Q: The target is an AlpA family transcriptional regulator from Idiomarinaceae, or possibly one domain of it: MYQEPSPENRSEILKRYNQTERMLRSCEVLDMLAVSRTSWWRYEQANLVPPARTLGGLKYWRLSSILYFIENMPASRSESCAA

The starting binder is a nanobody, numbered sequentially along its chain: QVQLAESGGGLVQAGGSLRLSCAASGRTSNFISEGWFRQAPGKERDFVAGILVVNGNTYYADSVKGRFTITRDNYKNTLYLQMDSLKPEDTAVYYCKGFRFEPGSGGAETVWGQGTLVTVSS

Predicted starting complex, target first:
């Protein structure tokens, strides 16, 4: 289940990737994660990914939320080939 | 800079298998994610499979689930797509893609390969 990062965690993850906070649109999130829109939508409905913020019917995600999600997602969904 | 090169495409009978490779060349690739996309004649480029490099999680289009497997060899810096139970509708040019934050600038960068043709005959 997804859990929002603390402000400290957001600062640390942004620093690790040499990034500053910004808001991402859905196409940017999909591009960044190499995931289909259909799969992302399914995970959204299941509360498995960071929830979007909505403004005027448009969805946005914080970059720090996406980066944190990537690094803290359980690996049980698939095995990496890393030694 | 970094370049992606696909290989392994070809002609295969329906029900057959192929394994595509995507090698990164040039400087160090530090992709956050990598994926496979395909474009059939007269169609838009569609997502096939993706992998998050940091944790190995994989994602698949519904049309290929259970038949295709994406893997990555981190030592060879090579992405693979194992395609089993191929169907004529899988016929397309297959492209690999990588996403990273560019070293130095930190700007978002998407890198595409040139594509490899897969033809599945009935």
């Amino acid at each position: 289940m997804y859990q929002e990062p603390s402000p400290e965690n957001r600062s640390e993850i942004l620093k690790r990737y040499n990034q500053t906070e910004r808001m991402l649109r859905s196409c940017e999130v999909l591009d960044m994660l190499a995931v289909s829109r259909t799969s992302w939508w399914r995970y959204e409905q299941a509360n498995l990914v960071p929830p979007a913020r909505t403004l005027g019917g448009l969805k946005y995600w914080r970059l720090s939320s996406i980066l944190y999600f990537i690094e803290n997602m359980p690996a049980s969904r698939s095995e990496s080939c890393a030694a | 800079q970094v370049q992606l090169a696909e290989s392994g495409g070809g002609l295969v009978q329906a029900g057959g298998s192929l394994r595509l490779s995507c090698a990164a060349s040039g400087r160090t690739s530090n992709f956050i994610s990598e994926g496979w996309f395909r474009q059939a004649p007269g169609k838009e480029r569609d997502f096939v499979a993706g992998i998050l490099v940091v944790n190995g999680n994989t994602y698949y289009a519904d049309s290929v689930k259970g038949r295709f497997t994406i893997t990555r060899d981190n030592y060879k810096n090579t992405l693979y797509l194992q395609m089993d139970s191929l169907k004529p509708e899988d016929t397309a040019v297959y492209y690999c893609k990588g996403f990273r934050f560019e070293p130095g600038s930190g700007g978002a960068e998407t890198v595409w390969g040139q594509g490899t043709l897969v033809t599945v005959s009935s």

Where do they meet?

A: Mostly along target helices bearing Y17, D31, M32, L33 and I70, with loop residues including Q19, A34 and M73. The nanobody uses all three CDR loops and some framework. All structures and outcomes here are computed predictions, not measurements.

Q: Would the replacements N55K and N57Y in CDR2, with F101D in CDR3, be expected to raise or lower binding?

A: Lower it greatly, most likely. No reliable complex emerges. Originally, N55 and N57 hydrogen-bond to the target backbone, and F101 rests against target Y17, Q19 and M32. Placing a charge on that largely nonpolar patch may be costly. The start remains the running best.

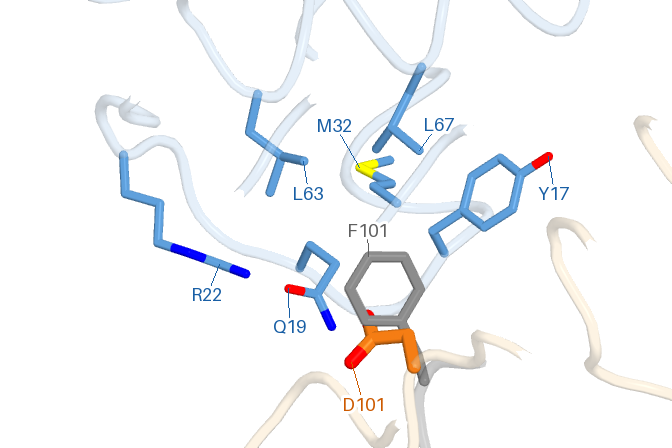
F101D, overlaid on the earlier pose near Y17, Q19 and M32, with the old side chain gray, the new orange and target residues blue. The close-ups each come from a single predicted structure, whose polar contacts are dashed; some don't hold up in repeat predictions, and the text doesn't count them.

Q: Do I32L in CDR1 and E102L in CDR3 represent an improvement?

A: Yes, a predicted improvement, and both are kept. The pose shifts, and L32 reaches target M32 and I70 as well as the Y17 that isoleucine touched. Leucine's shape may suit this hydrophobic patch, though E102L could contribute despite making no lasting contact.

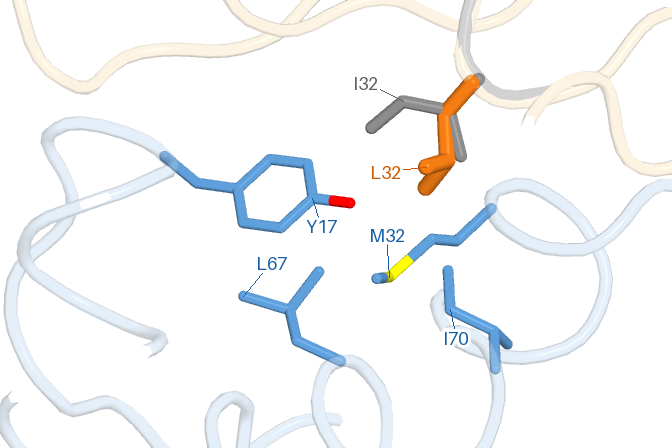
I32L beside target Y17, M32 and I70.

Q: Should I expect L32V, G35P, G50R and L52F, across CDR1 and CDR2, to boost binding?

A: No, expect little change, so the running best stands. P35 and R50 meet target A34, R50 hydrogen-bonds to L33's backbone, and F52 gains I70. But the shorter V32 loses target M32, and framework F47 loses V35 and S36. Gains and losses may cancel.

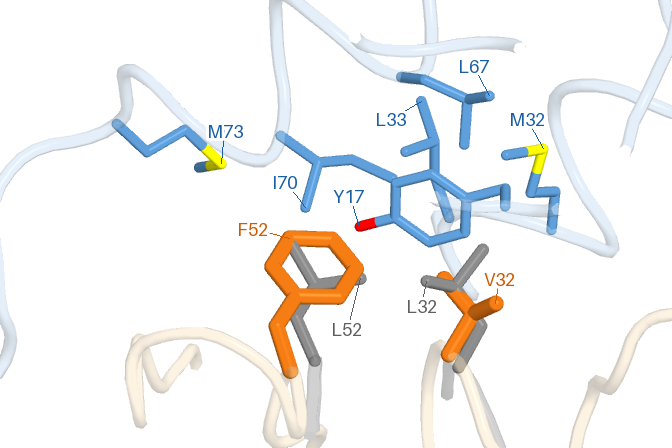
L52F and L32V among target Y17, M32, L33 and I70.

Q: True or false: N57V in CDR2, with G104L and G106R in CDR3, strengthens binding.

A: True, predicted binding improves, and all three carry forward. Position 57 trades hydrogen bonds with target S76 for nonpolar contact with M73. R106 keeps its backbone bond to target Q19 and adds contact with T20, while L104 finds no stable partner. Either new contact could help.

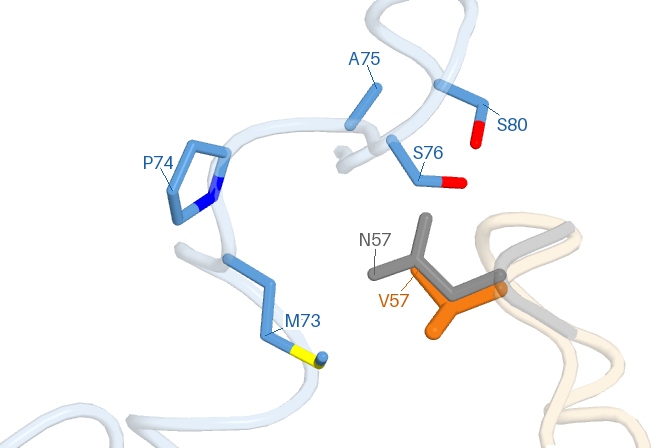
N57V near target M73 and S76.

Q: Does combining N55D, V57I, F99A and F101W favour binding or disfavour it?

A: It strongly disfavours predicted binding, leaving no dependable pose, and is dropped. Alanine removes the CDR3 ring lying against target D31 and M32, while aspartate cannot donate asparagine's hydrogen bond to the I70 backbone. Either could matter.

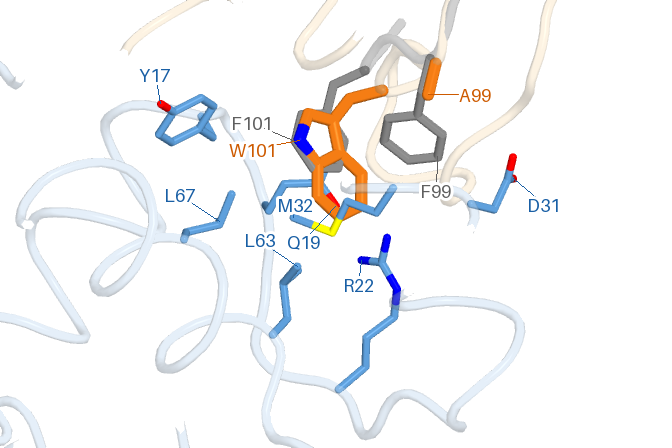
F101W and F99A, overlaid on the earlier pose near target Q19, D31 and M32.

Q: Would V53M in CDR2, with F101L, A108S and T110I in CDR3, be expected to raise or lower binding?

A: Raise it, most likely, and this becomes the running best. L101 exchanges target Y17 for L63 while keeping Q19 and L67, suggesting that a flexible hydrophobic side chain fits here. S108's new hydroxyl bonds to target E28. I110 gives up threonine's hydrogen bond to D31 but stays against it, and M53 has no lasting contact. No single replacement can take the credit.

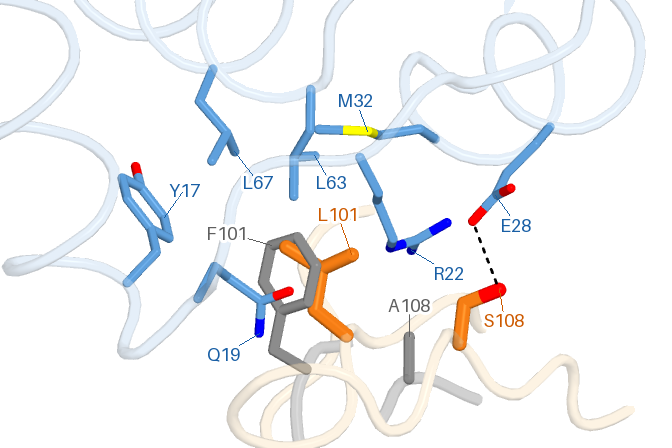
F101L and A108S with target Q19, E28, L63 and L67.

Q: Is the S33R, V57I and L102I variant an improvement?

A: No, a large predicted regression, without a credible complex, so it is discarded. In CDR1, S33 hydrogen-bonds to the backbone of target D31 and M32, an arrangement arginine might disturb. Isoleucine could also alter the loop where L102's backbone bonds to target Q19.

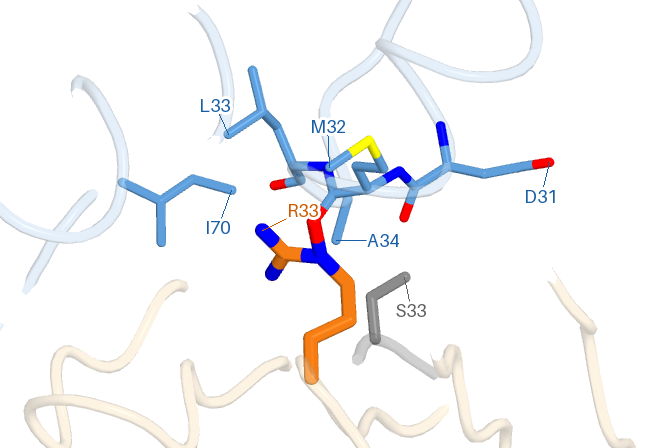
S33R beside target D31, M32 and L33.

Q: Should I expect a boost from S33G, L101S, L102D and S105G?

A: No, expect a steep decline; none is kept. The placement becomes uncertain. Serine removes L101's hydrophobic contact with target L63 and L67, and the added glycines may loosen the loops.

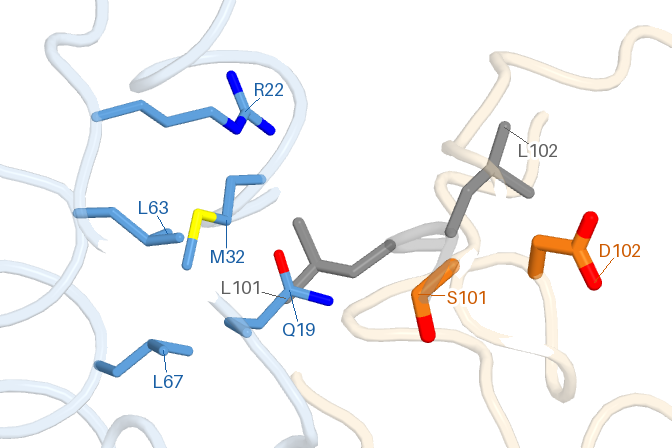
L101S and L102D, overlaid on the earlier pose near target Q19, L63 and L67.

Q: True or false: L52K with V54H strengthens binding.

A: False; predicted binding is far weaker, with no trustworthy pose, and the running best stays. L52 nestles among target L33, I70 and M73, where lysine would plausibly bury an unpaired charge. V54 only grazes the target, so histidine's role is unclear.

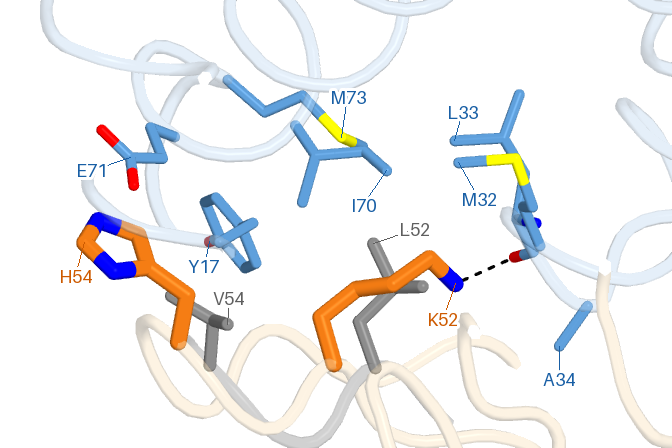
L52K and V54H near target L33, I70 and M73.

Q: Does V54I with L101R favour binding or disfavour it?

A: It heavily disfavours modelled binding and is set aside. No convincing complex forms. V54I is conservative, so I suspect arginine, which brings charge to target L63 and L67, with R22 nearby.

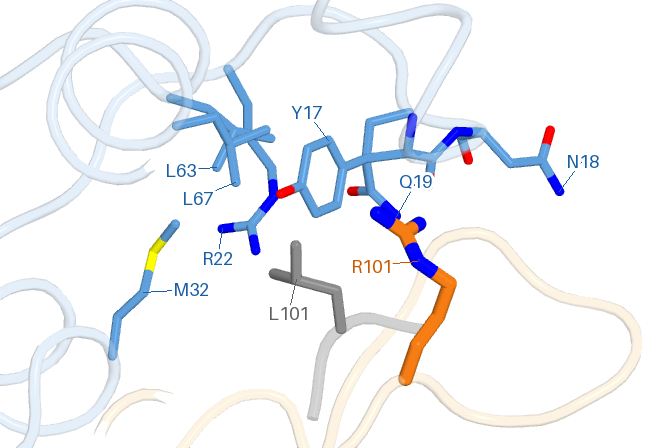
L101R, overlaid on the earlier pose near target R22, L63 and L67.

Q: Would L52F with L104I be expected to raise or lower binding?

A: Lower it sharply, most likely, so neither stays. F52 touches the same target residues as leucine. I104 keeps a backbone bond to target N18 but loses the one L104 now makes to T20. Framework contacts with target S36 and Y43 also disappear. L52F appeared in an earlier neutral round, so its effect may depend on context.

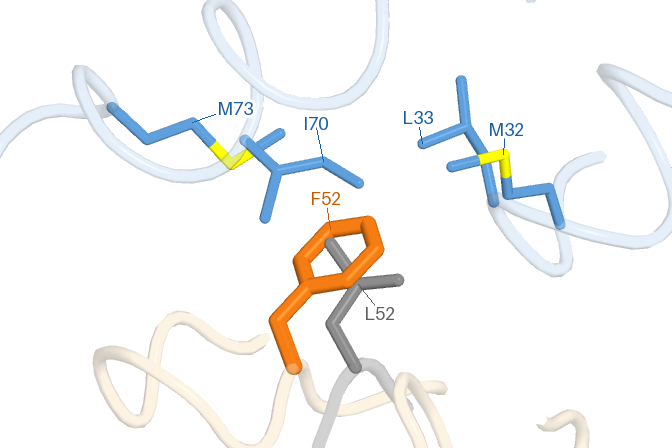
L52F against target L33, I70 and M73.

Q: Do S33T, G50L and L52Y represent an improvement?

A: No, a major predicted regression, and they are dropped. Y52 adds a hydrogen bond to target L33's backbone, and L50 meets A34. But T33 loses serine's bond to D31, and F47 leaves V35 and S36. The extra bulk may push the framework away.

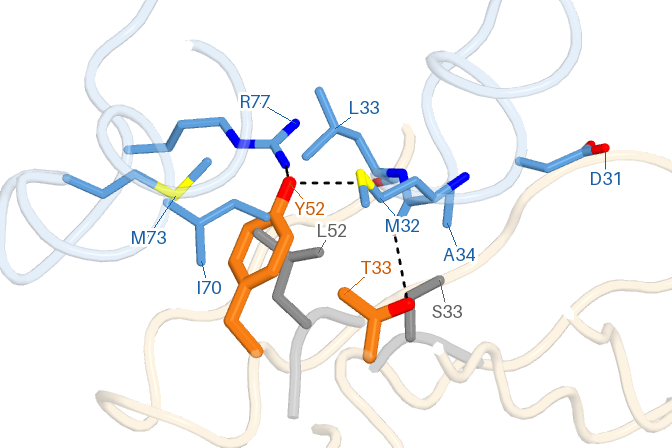
L52Y and S33T near target D31, M32 and L33.

Q: Should I expect L32F, G50S, L52V and S108I to boost binding?

A: No, expect a severe decline with no reliable pose; the running best holds. Isoleucine cannot make S108's hydrogen bond to target E28, valine may underfill L52's patch, and F32 may crowd target M32.

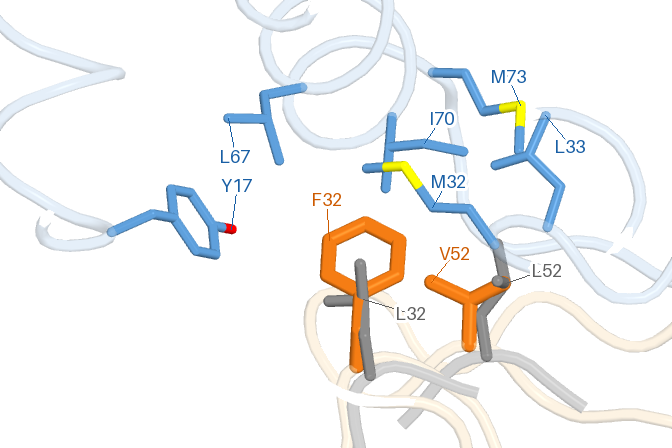
L32F and L52V near target M32, L33 and I70.

Q: True or false: F99W with L102F strengthens binding.

A: False; predicted binding falls greatly, and both are discarded. No dependable complex results. F99 lies against target E28, D31 and M32, where a larger ring may not fit, though L102F could also disturb CDR3.

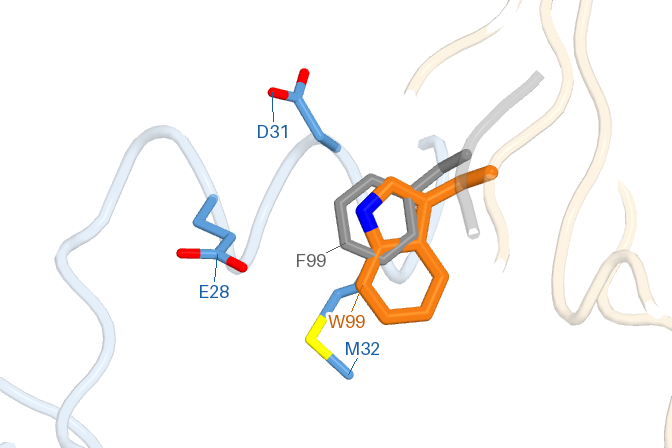
F99W beside target E28, D31 and M32.

Q: Does combining M53V, L104E and I110T favour binding or disfavour it?

A: It markedly disfavours predicted binding and is not kept. Position 104 loses its backbone bond to target T20, T110 only brushes D31, and V53 remains out of contact. These modest changes don't fully explain so large a drop.

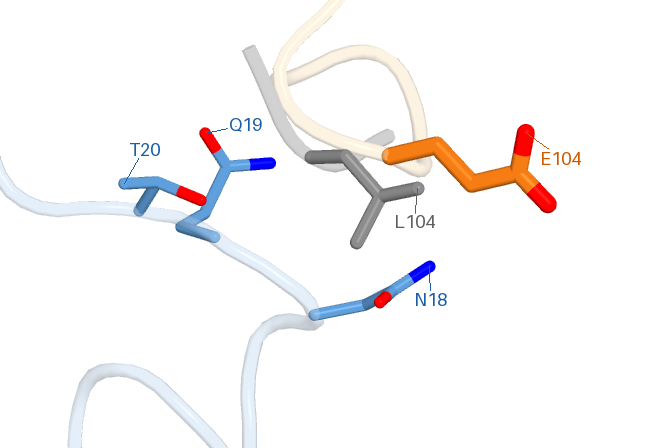
L104E beside target N18, Q19 and T20.

Q: Would S33W, L52F and N55V be expected to raise or lower binding?

A: Lower it substantially, most likely, leaving the running best unchanged. W33 retains the bonds to target D31 and M32 and reaches A34, while F52 keeps leucine's partners. But V55 trades the I70 backbone bond for contact with E71, and F47 loses A34, V35 and S36, perhaps displaced by the larger rings.

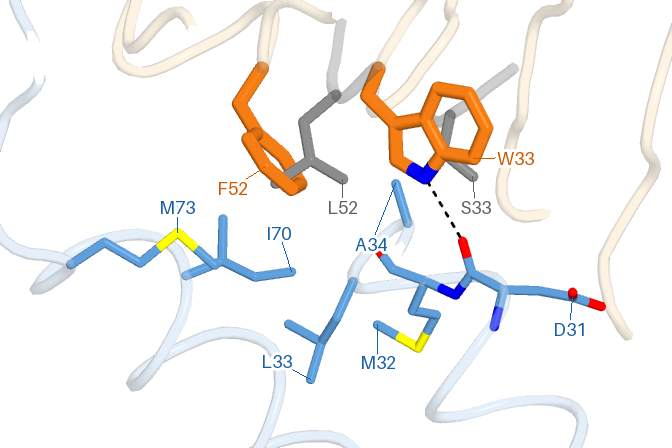
L52F and S33W near target M32, L33, A34 and I70.

Q: Which design is best overall?

A: The one from round six, predicted to bind far better than the start, with a confidently modelled interface. It carries I32L, V53M, N57V, F101L, E102L, G104L, G106R, A108S and T110I: QVQLAESGGGLVQAGGSLRLSCAASGRTSNFLSEGWFRQAPGKERDFVAGILMVNGVTYYADSVKGRFTITRDNYKNTLYLQMDSLKPEDTAVYYCKGFRLLPLSRGSEIVWGQGTLVTVSS

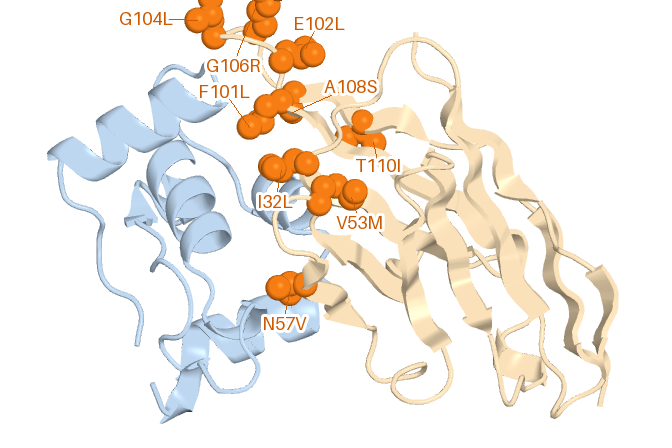
The final complex, with the target pale blue, the binder pale orange and side chains that differ from the start as orange spheres.

Q: What does this target want from a binder?

A: The predictions favour medium-sized hydrophobic side chains: L32 against target M32, L52 against L33, I70 and M73, V57 against M73, and L101 against L63 and L67. Aromatic F99 covers target D31 and M32, while framework F47 and Y59 cover the surface around V35.

Polar anchors surround these. S33 and N55 bond to the target backbone, S108 bonds to E28, and K97 and D62 form salt bridges with target D31 and R42. The CDR3 backbone at 102 and 104 holds the target's N18 to T20 stretch.

The predictions argue against charge at 52 or 101, resizing F99, and added bulk that pulls F47 away. Since replacements always come in groups, each of these preferences remains an inference.